Researcher: The target is a bacterial GAF domain-containing protein: MTAVSKTQLYHDLLRQAQALLEIERDPVANMANLAAVLYNGLPQINWAGFYVLKENVLVLGPFQGKPACVRIALGKGVCGTAAQTQGIQCVADVHAFAGHIACDSASRSEVVLPVFKNKSLWGVLDIDAPVQARFDEEDCKNLAEIVRLFEQNSAL

The starting design is a 71-residue minibinder: MEKVEFYQEGDFIFIKLGDDMVLYDVEFLRELKKLKDNIYEFEAKVGDKKFTIVIKKDKDGRYKLVYAKEN

Here is the predicted structure of the unmutated complex.
Amino acid sequence: MTAVSKTQLYHDLLRQAQALLEIERDPVANMANLAAVLYNGLPQINWAGFYVLKENVLVLGPFQGKPACVRIALGKGVCGTAAQTQGIQCVADVHAFAGHIACDSASRSEVVLPVFKNKSLWGVLDIDAPVQARFDEEDCKNLAEIVRLFEQNSAL
Amino acid sequence: MEKVEFYQEGDFIFIKLGDDMVLYDVEFLRELKKLKDNIYEFEAKVGDKKFTIVIKKDKDGRYKLVYAKEN
């Protein structure tokens, strides 16, 4: 078994995302496909999906993994904190995170990226892993690039 | 015992607290407070901790990290 470097992994994921996003502009379709690409392409994760900001509440969008919380208030959990602060949250241990929402007890670490329409918050991309400290600086930078592609190519 | 690190790489300001980190894209900062010519600050949050991040707008219009501290 040959381990794929994280750099090569994200290069391949970015290429897949680019191919899907250049031919489709519907945000629901694009979120669904990106969730699938990330869920199937990233090792050691157990959930990948989007929440969309609706009437100042994050509402569950397209995802892969087990059923999740449907509505998340701003400032609640990792997702709500990313939405409220508009910064990428990379949490090594979700059980130590103040205000954690335990939607899936198997999750141990999490990364949440804000999604913007122009300069306004539109939603978040959320990825959970069943091991601690799954996501590092390289994950966050590459996932941010994927989010930018989604923003640029979708009719938000 | 927890160490906090602040650094910038490209358009992102990183705030690392232990094994956790938060990244702010300087192009999407909210609530910038002007301190003086080309010097701004914003509040960042990592877990329960809040930080004041000071940035400077350079001649090319890009923001650069100057200073950061815990509130």

Where do they meet?

Modeller: The structures and binding effects here all come from prediction rather than measurement. The binder's third strand pairs with a target strand, M21 and L23 forming backbone hydrogen bonds with target C90 and I88. Its first two strands face the target helix bearing E137, C140, K141 and A144, and the loop after its third strand reaches target F116 and K119. Every residue I mention numbered above 71 is the target's; the rest are the binder's.

Researcher: What do F14L and D25S in the strands do, with E27D and R30K in the loop?

Modeller: Computed binding goes down. The smaller L14 keeps target E137 but loses K141, S25 gives up a salt bridge to R148, and K30 only grazes Q86. D27 retains the backbone hydrogen bond to K119. The starting sequence remains the working design.

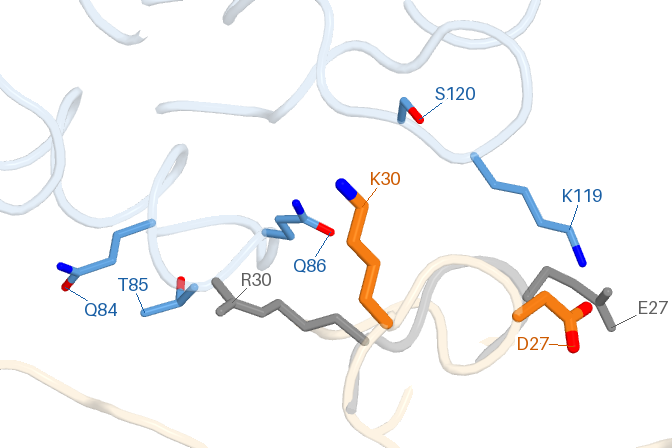
R30K and E27D near target Q86, K119 and S120, with old side chains gray, new ones orange and target residues blue. Here and below, any dashes link polar atoms that lie close in one sampled model; the text goes by what most predictions agree on, which may be fewer bonds.

Researcher: How about M21G, Y24N, E27M and R30G?

Modeller: That variant ranks far lower and cannot be placed reliably on the target. Glycine removes the methionine side chain that lay against target C90, D136, E137 and C140, and may loosen the pairing strand, though the other substitutions could contribute.

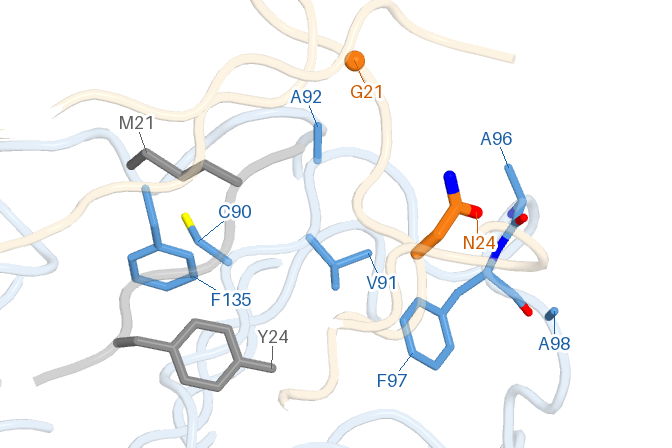
M21G and Y24N laid onto the earlier design's pose, with target C90, V91 and A92.

Researcher: And V22W in the third strand, with R30Y?

Modeller: Predicted binding is greatly reduced. W22 still rests on target Q89 and adds a hydrogen bond to it, while Y30 meets Q86 as arginine did. These contacts don't explain the drop.

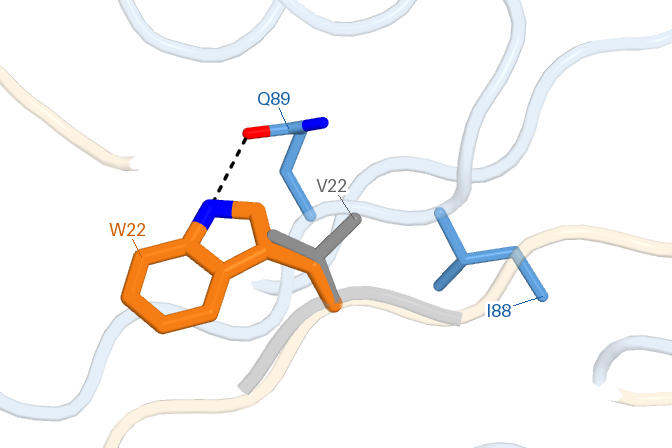
V22W beside target I88 and Q89.

Researcher: What happens with M21F and F28V?

Modeller: The pair is predicted to impair binding. F21 keeps methionine's partners, whereas V28 holds target F116 but loses K119 and R148. A rigid ring may fit position 21 less well, but its effect can't be separated from the loop change.

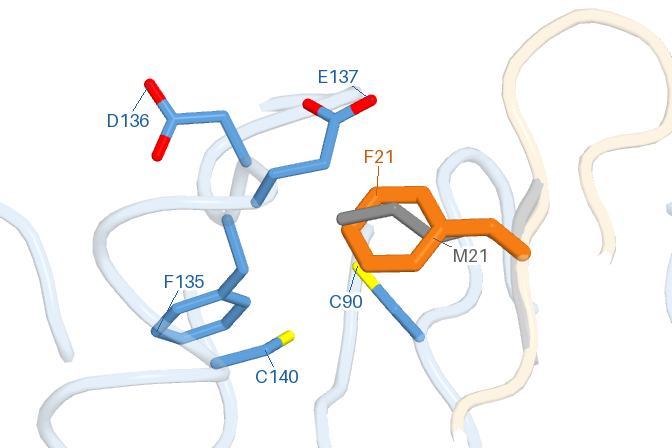
M21F among target C90, D136, E137 and C140.

Researcher: What of L23K, Y24H, E27D and F28M?

Modeller: This variant is far inferior by the score, and its pose is uncertain. Lysine brings a charge where leucine lay against the target's nonpolar I88 and C140, which is one plausible cause.

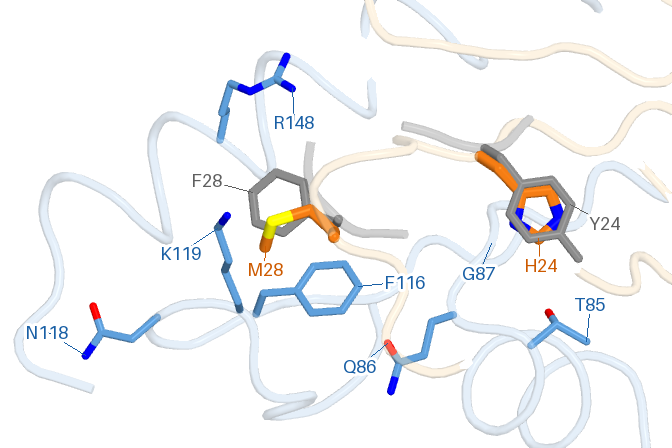
F28M and Y24H with target T85, G87, F116 and K119.

Researcher: Suppose the substitutions are Y24L, E27Q, F28Q and R30H.

Modeller: The variant ranks lower. L24 loses target T85, Q27 and H30 merely brush the surface, and Q28 keeps only F116. Binder D25 also loses its salt bridge, so the cost may be spread along this whole stretch.

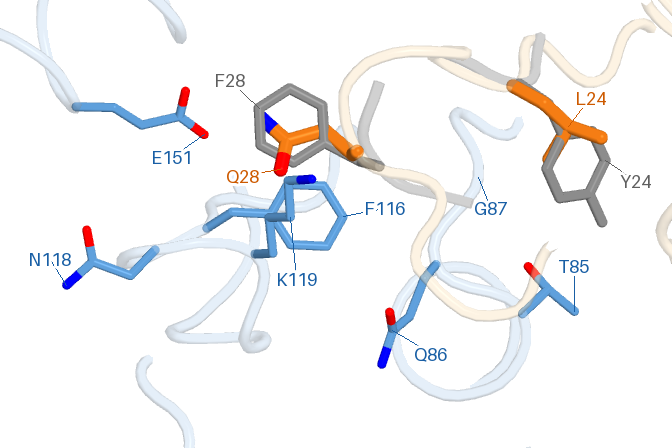
F28Q and Y24L with target T85, G87, F116 and K119.

Researcher: How does Y7M, in the first strand, fare with F28L?

Modeller: Computed binding goes down sharply. Methionine lacks tyrosine's hydroxyl and loses the hydrogen bond to target E137, with no lasting contact in its place. L28 keeps F116 but loses K119 and R148. Either substitution could be responsible.

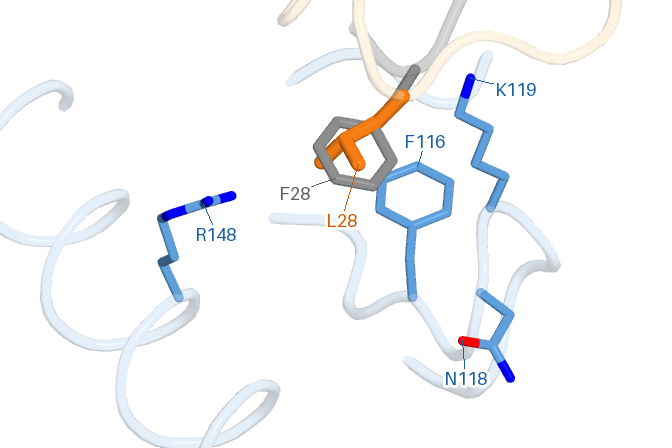
F28L near target F116, K119 and R148.

Researcher: And Y7W with E9D, both in the first strand?

Modeller: Predicted binding is improved, and this becomes the working design. W7 lies against target E137 instead of hydrogen bonding, suggesting that a broad ring can serve there. The shorter D9 preserves the salt bridge to K141. Elsewhere, binder D11 gains a salt bridge to R148, and F28 leaves F116 and R148 for Q86. Neither substitution can take sole credit.

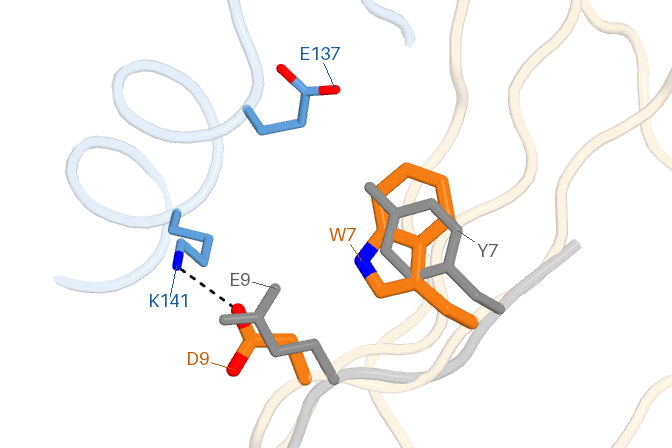
E9D and Y7W beside target E137 and K141.

Researcher: From there, what do D20M, L23V, F28Y and G47F do?

Modeller: They are predicted to impair binding greatly. M20 loses the hydrogen bond to target A92's backbone, and binder K16 loses its salt bridge to E137. V23 keeps leucine's partners, Y28 reaches F116 and K119, and F47 settles against V78, V91 and F97. Added contacts evidently need not mean a better prediction.

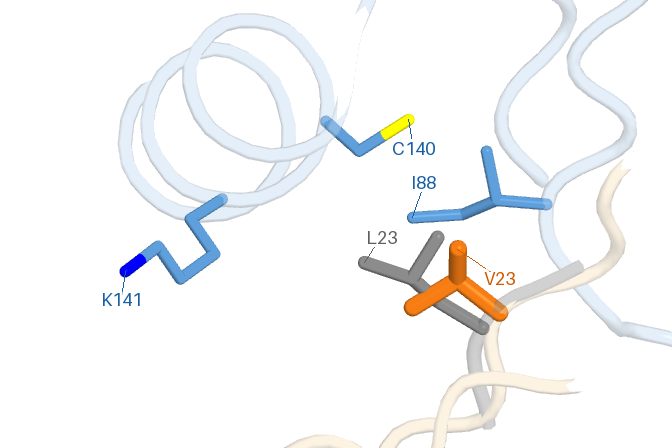
L23V with target I88, C140 and K141.

Researcher: What about reversing one substitution, D9E, and adding F12L in the second strand?

Modeller: Predicted binding is essentially unchanged, so the working design stays. Either acid at position 9 pairs with target K141. L12 touches K141 where phenylalanine touched A144. A new salt bridge from binder E27 to K119 may offset the one lost between D11 and R148.

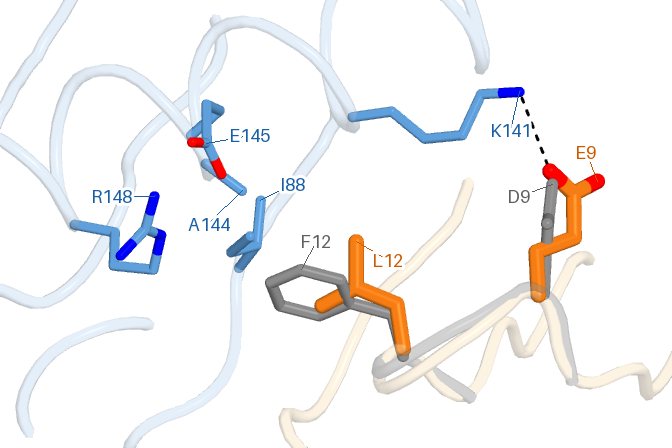
F12L and D9E near target I88, K141, A144 and R148.

Researcher: How do D19I, M21H, F28H and D48I compare?

Modeller: The variant ranks far lower. H21 keeps the strand pairing and hydrogen bonds to target E137, but loses C140. I19, H28 and I48 gain contacts with A92, F116 and F97 respectively, while binder V22 and K45 lose contacts with Q89. A polar ring may suit position 21 poorly, although it isn't tested alone.

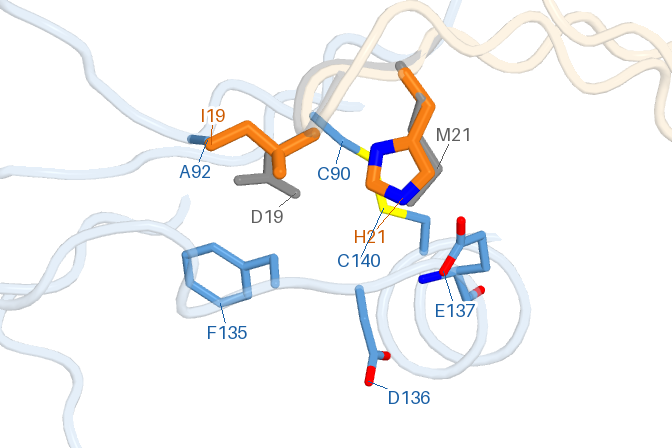
M21H and D19I with target C90, A92, E137 and C140.

Researcher: And K16E, D20L, M21F and Y24F?

Modeller: Computed binding goes down steeply, and no dependable pose emerges. K16E puts an acid where lysine paired with target E137, inviting repulsion, and leucine's side chain cannot hydrogen bond to A92. Both explanations are inferred from the working design's contacts.

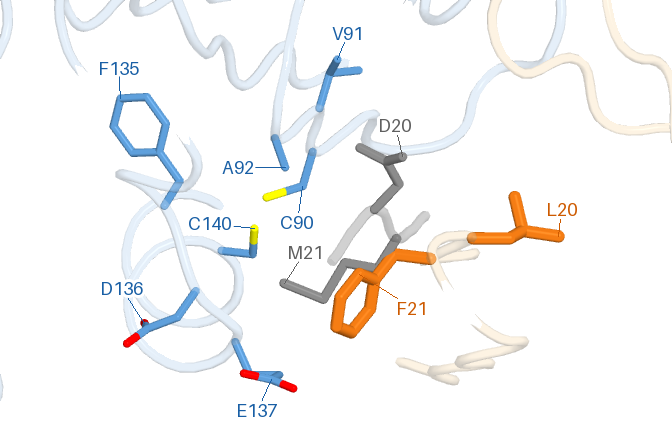
M21F and D20L laid onto the earlier design's pose, near target C90, A92 and E137.

Researcher: What comes of F14P, D20M, M21F and D48P?

Modeller: This is far inferior by the score, again without a trustworthy placement. Proline at 14 removes the ring lying on target E137 and K141 and, lacking a backbone amide hydrogen, may disrupt the binder's sheet. The other substitutions may add to that.

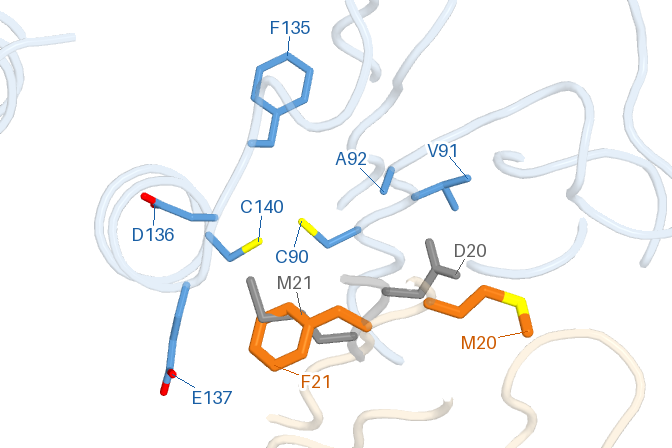
M21F and D20M with target C90, A92, E137 and C140.

Researcher: Consider L23Q with the loop substitutions F28L, E31S and D48P.

Modeller: Predicted binding is greatly reduced. Q23 still pairs with target I88 but loses C140, and binder F12 and F14 lose A144 and E137 respectively. L28 reaches F116 and K119, P48 meets A96, and S31 makes no stable contact. A polar amide on the nonpolar patch may be part of the cost.

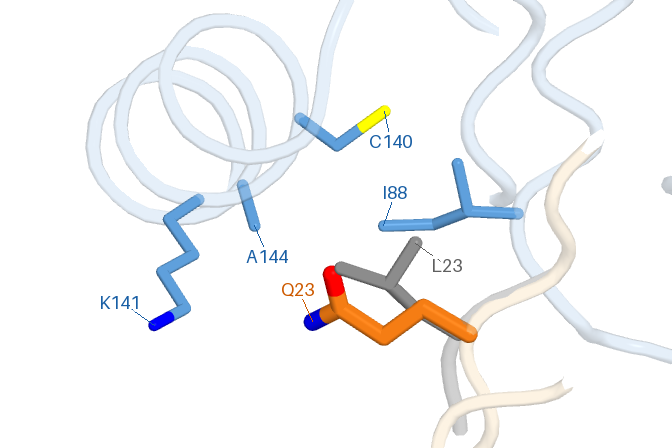
L23Q among target I88, C140, K141 and A144.

Researcher: What about D20N, V22A and F28V, with K45V in the fifth strand?

Modeller: The variant ranks higher and becomes the working design. N20 keeps the hydrogen bond to target A92 without a charge, A22 only skims Q89, and V28 meets F116 and K119 instead of Q86. V45 keeps T81 and its backbone bond to Q89, trading F97 and A98 for T85. Binder E27 gains a salt bridge to K119 as K16 loses its own to E137. Valine's preference for strands may help at 45, but the gain belongs to the set.

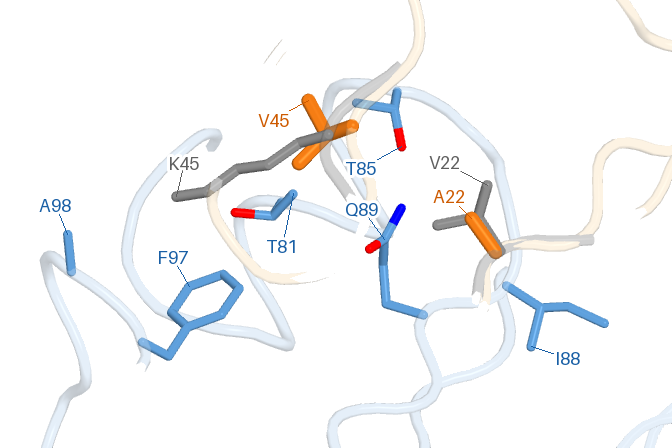
K45V and V22A near target T81, T85, Q89 and F97.

Researcher: What do M21I and L23A do to the pairing strand?

Modeller: Predicted binding is about the same, and they aren't carried forward. Both backbone pairings survive. Both side chains lose target C140, but I21 keeps C90 and E137 and adds D136, while A23 still touches I88. Reaching C140 seems dispensable when these positions stay aliphatic.

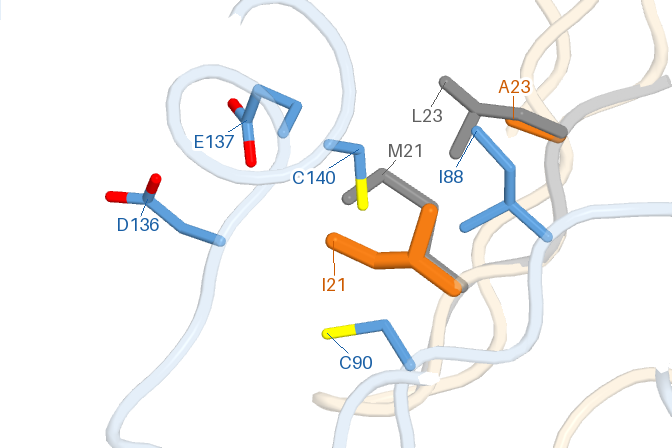
M21I and L23A with target I88, C90, D136 and C140.

Researcher: And W7E with E27D?

Modeller: Computed binding goes down. E7 sets a negative charge beside target E137, where tryptophan had rested, and the shorter D27 loses the salt bridge to K119. Both plausibly hurt, even though binder K16 regains its bridge to E137.

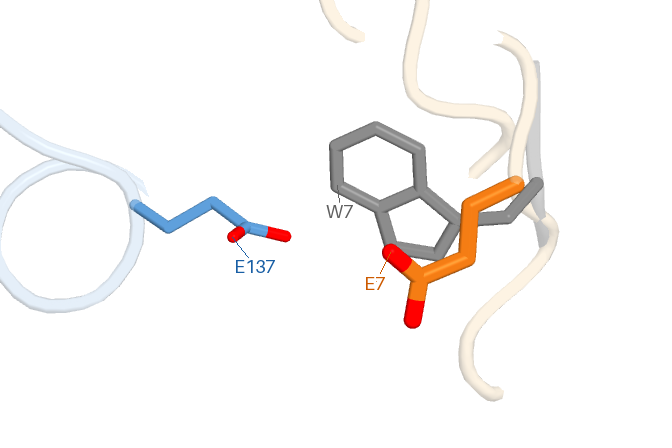
W7E beside target E137.

Researcher: How do D19Y, M21S, A22I and E27S fare?

Modeller: They rank far lower. S21 keeps the backbone bond to target C90 but none of methionine's packing, S27 loses K119, and binder N20 loses its bond to A92. Y19 remains peripheral. I22 gains contact with T85, G87 and Q89, apparently too little to compensate.

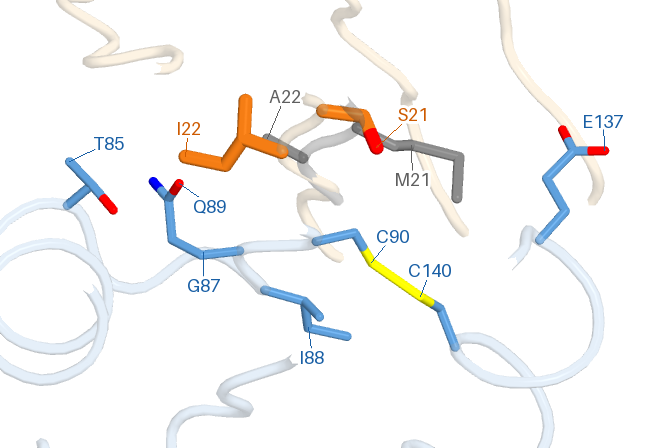
M21S and A22I with target T85, Q89, C90 and E137.

Researcher: Which design is best overall?

Modeller: The one carrying Y7W, E9D, D20N, V22A, F28V and K45V. It ranks higher than the start, and its interface is confidently predicted: MEKVEFWQDGDFIFIKLGDNMALYDVEVLRELKKLKDNIYEFEAVVGDKKFTIVIKKDKDGRYKLVYAKEN

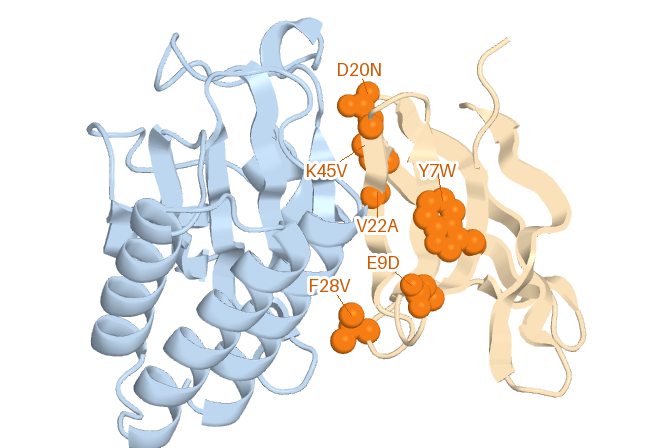
The final complex, with the target pale blue, the binder pale orange and side chains that differ from the start as orange spheres.

Researcher: So what does this target want from a binder?

Modeller: The predictions favor a strand paired with target I88 and C90, bearing aliphatic side chains: methionine at 21 and leucine at 23, or isoleucine and alanine together. Beside them, they favor a hydrogen-bonding residue at 20 for A92 and tyrosine at 24 against T85 and G87. Facing the target helix, the best design has aromatics at 7, 12 and 14, and an acid at 9 for K141. Glutamate at 27 reaches K119, while valine serves at 28 against F116 and at 45 against T81 and T85.

Variants rank lower when they include glycine, a polar residue or a ring at 21, a polar or charged residue at 23, extra bulk at 22, proline at 14, or an acid at 7 or 16 near target E137. Because the substitutions always come in groups, each of these preferences is an inference.